Q: What is the target, and where does the binder sit?

A: It is a 3'-5' exonuclease from Acinetobacter bereziniae, possibly just one domain. A 70-residue minibinder lays its strands across two helices and their neighbouring loops. Every structure, gain, loss or tie here is computed rather than measured.

Q: These are the starting sequences.

Target: MNRLMLDFETLSLDECPVILSIGAVVFNENGFLECLSEKIDQQSCLNIGCTIGQDVIDWWDKQSDAAKTAAFGGTTNIGYAMGMLVELYNRHECQEIWSKGSLNDILWANNILKKCGLVKPWKFSREMCFRTFLKYSPKVEFTPEGEAHNALDDAINQAKHFIHIKQALLFKNEVLT

Binder: MKIKKTEFGGNVTFKIEDEKGREFMLFYNPSQPKDVKYYAMNGDSLRIPGEEIKDAEEALEKAIEIIKKY

Structure prediction before any mutation:
Amino acid sequence: MNRLMLDFETLSLDECPVILSIGAVVFNENGFLECLSEKIDQQSCLNIGCTIGQDVIDWWDKQSDAAKTAAFGGTTNIGYAMGMLVELYNRHECQEIWSKGSLNDILWANNILKKCGLVKPWKFSREMCFRTFLKYSPKVEFTPEGEAHNALDDAINQAKHFIHIKQALLFKNEVLT
Amino acid sequence: MKIKKTEFGGNVTFKIEDEKGREFMLFYNPSQPKDVKYYAMNGDSLRIPGEEIKDAEEALEKAIEIIKKY
Repeated sequence: MNRLMLDFETLSLDECPVILSIGAVVFNENGFLECLSEKIDQQSCLNIGCTIGQDVIDWWDKQSDAAKTAAFGGTTNIGYAMGMLVELYNRHECQEIWSKGSLNDILWANNILKKCGLVKPWKFSREMCFRTFLKYSPKVEFTPEGEAHNALDDAINQAKHFIHIKQALLFKNEVLT
Repeated sequence: MKIKKTEFGGNVTFKIEDEKGREFMLFYNPSQPKDVKYYAMNGDSLRIPGEEIKDAEEALEKAIEIIKKY
């Protein structure tokens, strides 16, 4: 089963935020198939009615130069980048979309797709929360790699963590049965 | 001009690269024939002119005509 893990970096926590960057990875039980990493032109988000929150700006002002460089300075149009995301999902025939946070990145993606005139390729019943999955899964040792608040690195780490948890669940089931 | 068509669930996407190396995506949703747009990778979006775009091929023809004027 192919799945997509999505992560955004944003300038607001509202329902349709300005997107700084998009990270996505398609994965299955065997590993990774394809990644997407795009840094977004903020004006293209503003042009479709996305918002900026001053509290999020203030938070970014306190982050490291490495984190800011990873998220800011993008030039890709948000509609084009969302088209890349839809194509990625469809090309791999993904069965689920995942994000960390039940109503964050997937909700943002759905709202932005609508504003871009794109049809979301995932059914609402296949919108999955990695935070909830973690809560009800066995604890496994996991060390994230790369830059925190880098959208692609975060999506990759979440997908690696997911694969490790699924492997532990399969081992537990074999022992009990 | 390079054009790649993909289709999923009746929705059509054209990935377009012109002779200047500029990249565009055109989306045709048959449920929204009055709101057809393309997006330039490093530029603005444009709504395809017309009251109702009858199919993906009409959308593509109109998009190509506009892109060539840029």

Binder Tyr39 rests on target Asn77, Gly79, Tyr80 and Cys116, while Met41 meets Asn77 and Tyr80. How does Tyr39→His with Met41→Arg compare with the start?

A: It is predicted to bind far better, and becomes the incumbent. His39 keeps a hydrogen bond to Cys116's backbone, and Arg41 adds a salt bridge to target Glu38. Binder Lys37 and Ser45 gain hydrogen bonds to Lys115 and Asn77. The charge pair plausibly helps, though neither edit is isolated.

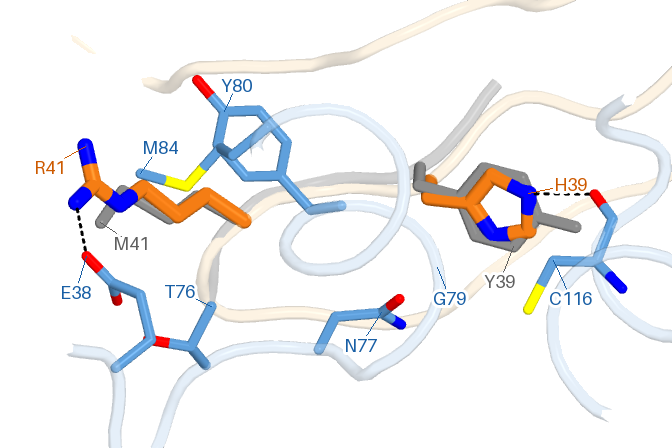
Tyr39→His and Met41→Arg near Glu38, Tyr80 and Cys116, with old side chains gray, new ones orange and target residues blue. Only one of the repeated predictions is pictured each time, with dashes for its possible hydrogen bonds; a bond that most other predictions lack is treated as absent in the text.

Q: Binder Phe24 only grazes target Tyr80. Would Phe24→Met make the complex more or less stable?

A: Much less stable in the model, with no reliable placement. So slight a contact doesn't explain this.

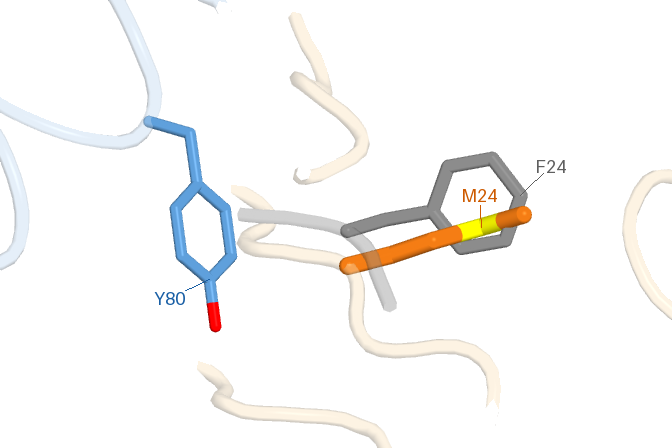
Phe24→Met beside target Tyr80.

Q: Binder Phe8 lies against target Asn90, and Asp44 brushes Asn77. Does Phe8→Trp with Asp44→Asn gain affinity?

A: No, predicted affinity drops sharply, and the binding position is uncertain. Tryptophan may be too bulky, but either edit could be responsible.

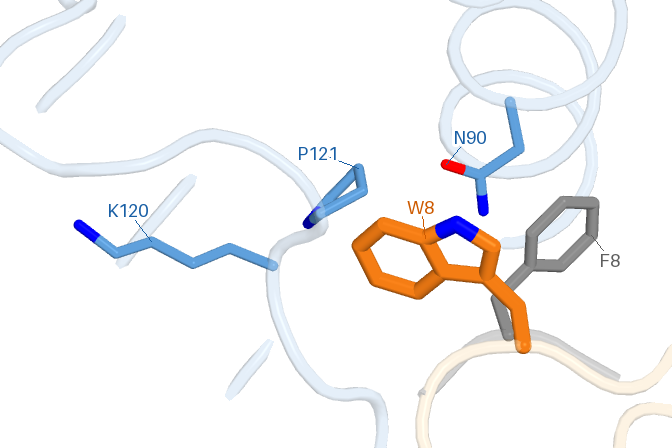
Phe8→Trp near target Asn90 and Pro121, overlaid on the earlier pose.

Q: Binder Arg41 pairs with target Glu38, and Phe24 skims Tyr80. Is binding preserved, improved or reduced by Arg41→Tyr with Phe24→Met?

A: Greatly reduced, by prediction, without a trustworthy pose. Tyrosine cannot form the salt bridge, but Met24 is already damaging alone.

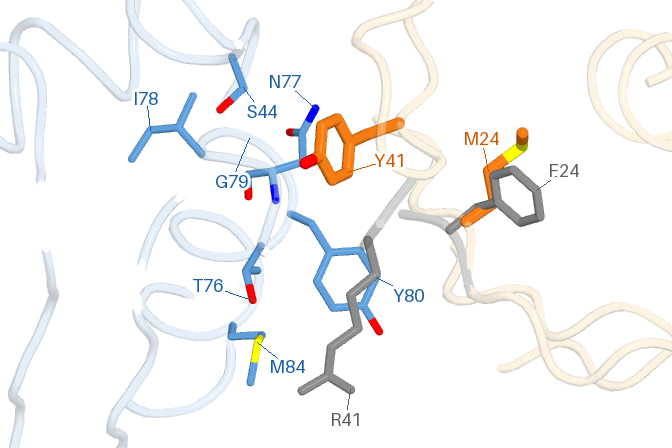
Arg41→Tyr and Phe24→Met near target Asn77 and Tyr80, overlaid on the earlier pose.

Q: Binder Phe27 covers target Gly83 and Leu118, Lys37 bonds to Lys115's backbone, and Lys15 and Ala40 hardly reach the target. Where does Lys15→Glu, Phe27→Trp, Lys37→Leu and Ala40→Lys stand?

A: Far behind the incumbent in predicted binding, with no dependable pose. Trp27 might crowd the helix, though four edits obscure the cause.

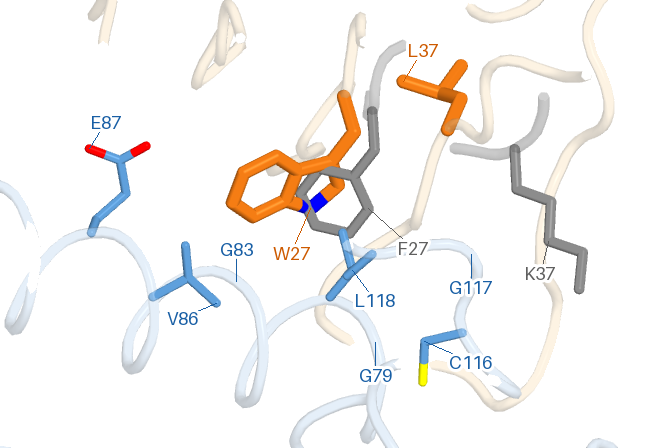
Phe27→Trp and Lys37→Leu near target Gly83, Cys116 and Leu118.

Q: What affinity change is expected from Phe27→Tyr alone, at that Gly83 and Leu118 contact?

A: A predicted decrease. Tyr27 bonds to Val119's backbone but leaves Gly83. Binder Lys37 loses its hydrogen bond, and Lys4 nears the like-charged target Arg91. Accommodating the hydroxyl probably shifts the binder off a better fit.

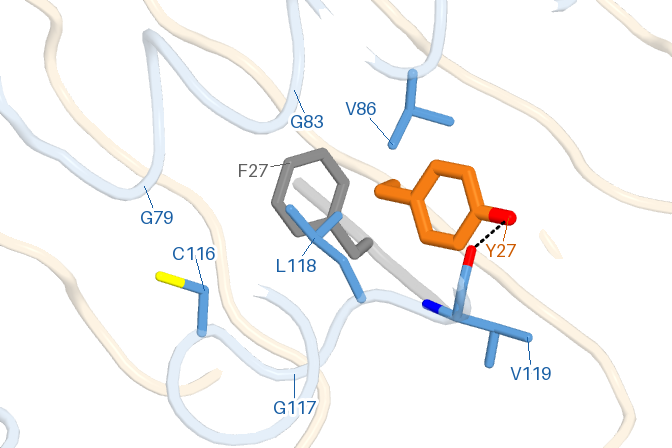
Phe27→Tyr among target Gly83, Val86, Leu118 and Val119.

Q: Binder Phe8, Phe24, Asn29 and Lys37 touch target Asn90, Tyr80 (faintly), Val119 and Lys115 respectively. How does Phe8→Tyr, Phe24→Asn, Asn29→Leu and Lys37→Ile compare?

A: It outperforms the incumbent in the prediction and replaces it. Tyr8 stays on Asn90, Ile37 settles against Gly117, and Leu29 makes only glancing contacts. Binder Thr13 gains a hydrogen bond to Glu87. No single edit can be credited.

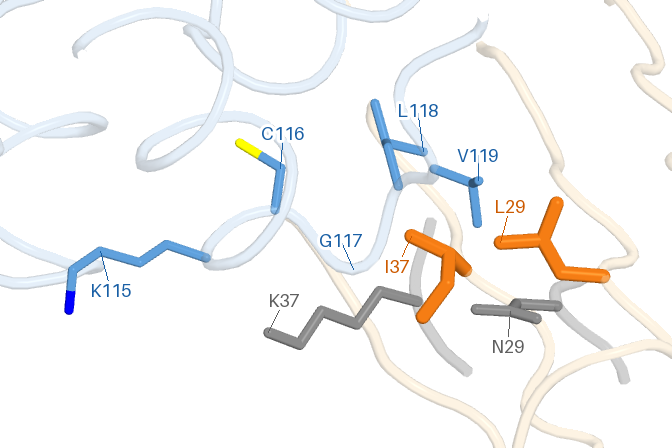
Lys37→Ile and Asn29→Leu along the target stretch from Lys115 to Val119.

Q: Binder Phe27, Leu29 and Ile37 line the target's Gly117–Val119 loop, and Arg41 holds Glu38. Would Phe27→Leu, Leu29→Val, Ile37→Leu and Arg41→His make the complex more or less stable?

A: Far less stable, as modelled, and its arrangement is doubtful. Losing both the flat ring and arginine's long charged reach may be why.

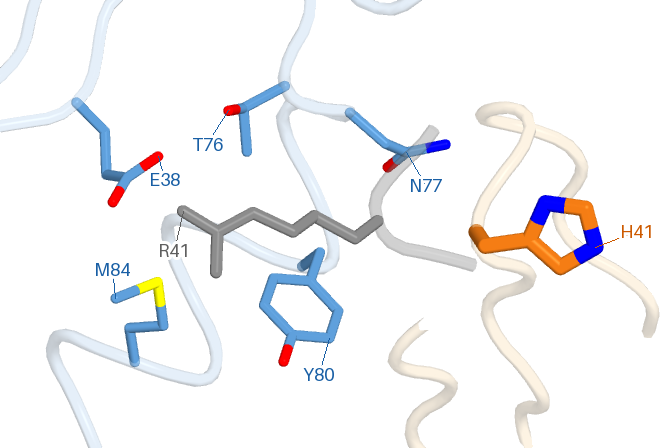
Arg41→His near target Glu38 and Tyr80, overlaid on the earlier pose.

Q: Binder Asn42 hydrogen-bonds to target Thr75's backbone and side chain. Is Asn42→Phe a gain-of-affinity edit?

A: No, it lowers predicted affinity. Phe42 leans on Thr75 and Thr76, but that packing apparently cannot repay the lost hydrogen bonds.

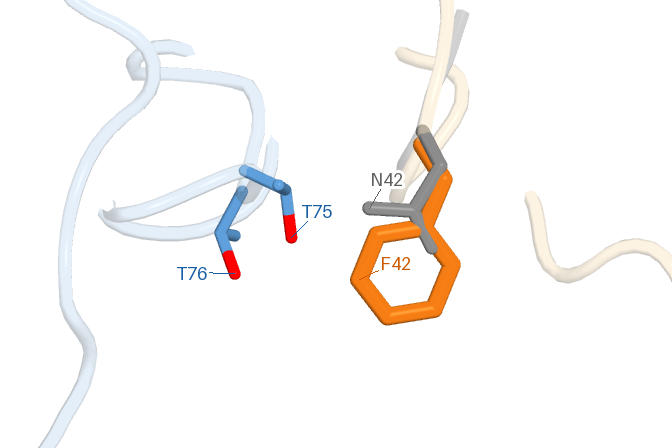
Asn42→Phe beside target Thr75 and Thr76.

Q: Binder Phe27 sits on target Gly83 and Leu118, Gln32 touches Val119, and Gly43 and Ser45 bond to Asn77. What happens to binding with Phe27→Arg, Gln32→Ser, Gly43→Val and Ser45→Leu?

A: It is predicted to be severely reduced, with no convincing pose. A charge on a nonpolar patch and greasy side chains near Asn77 are both suspects.

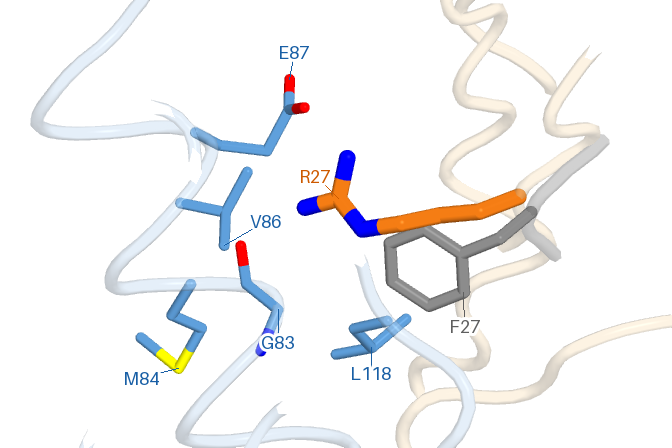
Phe27→Arg near target Gly83 and Leu118, overlaid on the earlier pose.

Q: Binder Asn24 barely reaches target Tyr80, and Ile37 contacts Gly117. Where does Asn24→Tyr with Ile37→Lys stand?

A: Ahead in predicted binding, so it becomes the incumbent. Lys37 regains its bond to Lys115's backbone, and binder Leu29 now nestles against Leu118 and Val119. Tyr24 remains peripheral. The restored bond may contribute, but the edits are not separated.

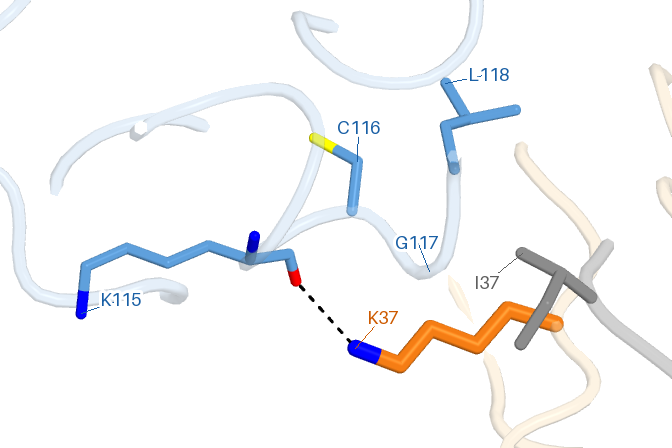
Ile37→Lys beside target Lys115 and Gly117.

Q: Binder Glu23 packs against and hydrogen-bonds to target Tyr80, while Ala40 grazes Asn77 and Tyr80. What is expected from Glu23→Tyr with Ala40→Leu?

A: A large decrease in computed affinity, leaving the pose unresolved. Losing the carboxylate or enlarging position 40 could each be responsible.

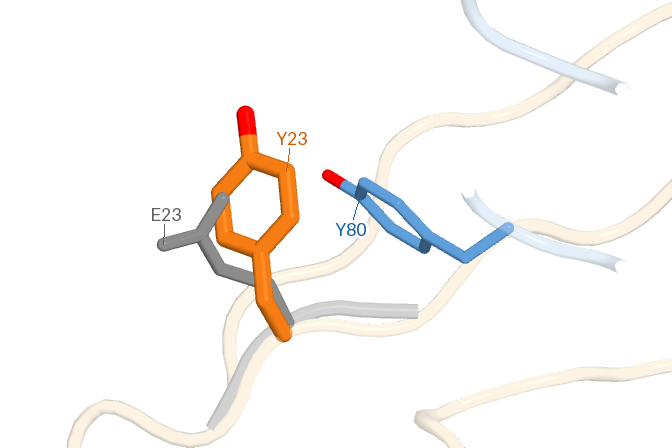
Glu23→Tyr beside target Tyr80, overlaid on the earlier pose.

Q: At those same contacts, how does Glu23→Gln with Ala40→Met compare?

A: It falls far short in predicted affinity. Neither new residue keeps a consistent contact, and binder Leu29 and Asn42 lose their holds on Val119 and Thr75's backbone. Glutamine preserves the shape, so charge may matter, but position 40 also grows again.

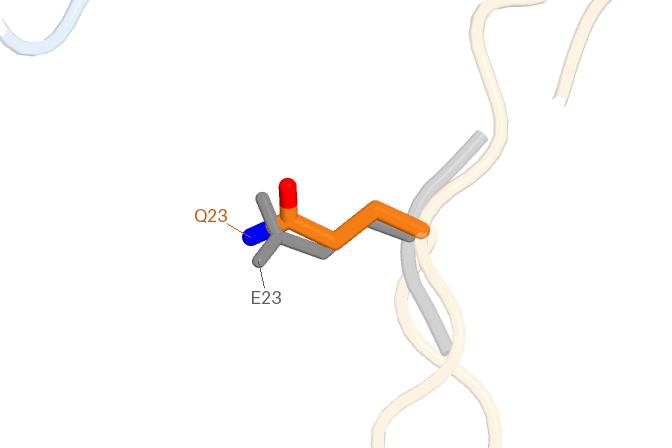
Glu23→Gln with the old binder overlaid on the new pose, and no target residue near enough to draw.

Q: Binder Phe27 covers target Gly83 and Leu118, Asn42 bonds to Thr75, and Lys15 and Asp44 skim Tyr80 and Asn77. Would Lys15→Asp, Phe27→Ser, Asn42→Thr and Asp44→Val make the complex more or less stable?

A: Much less stable, by prediction, with no credible placement. Serine probably leaves the ring's patch uncovered, though the other edits may add harm.

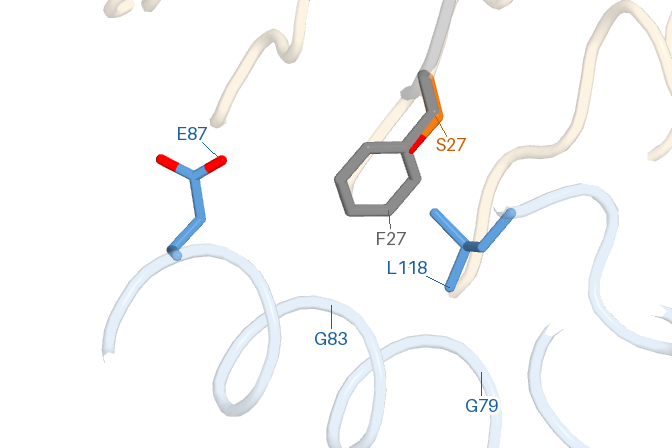
Phe27→Ser near target Gly83 and Leu118, overlaid on the earlier pose.

Q: Binder Leu29 lies against target Leu118 and Val119. Does Leu29→Asn gain affinity?

A: Yes, predicted affinity improves, and this variant takes over. Asn29 retains only Val119, but binder Tyr8 now touches Val86 and Val119 and bonds to Val119's backbone. Binder Thr6 and Thr13 release Glu87. The benefit seems indirect, perhaps letting Tyr8 seat better.

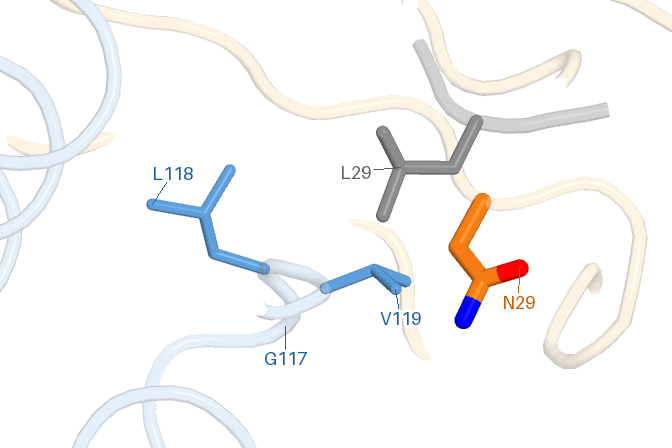
Leu29→Asn beside target Gly117, Leu118 and Val119.

Q: Which design is best overall?

A: That one, with a confidently modelled interface and predicted binding far better than the start. It carries Phe8→Tyr, Phe24→Tyr, Tyr39→His and Met41→Arg, while positions 29 and 37 have returned to their original residues.

Final binder: MKIKKTEYGGNVTFKIEDEKGREYMLFYNPSQPKDVKYHARNGDSLRIPGEEIKDAEEALEKAIEIIKKY

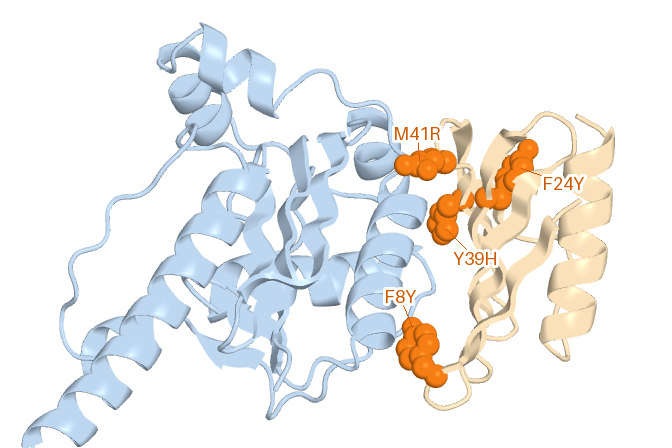
The final complex, with the target pale blue, the binder pale orange and side chains that differ from the start as orange spheres.

Q: What does this target want from a binder?

A: The predictions favor a nonpolar centre with polar anchors around it. Binder Met25 and Phe27 cover target Gly83, whose missing side chain lets them lie close to the helix. Glu23, His39 and Arg41 surround Tyr80, with arginine's charge reaching Glu38. Asn42, Gly43 and Ser45 hydrogen-bond to the Thr75–Asn77 loop. Tyr8, Lys37 and His39 bond to exposed backbone at Val119, Lys115 and Cys116, and Asn29 is preferred to leucine.

They disfavor tyrosine at 27, methionine at 24 and phenylalanine at 42, each tested alone. Other replacements of Phe27, changes to Glu23 or Arg41, and larger residues at 40 also look best avoided, although that evidence comes only from combined edits.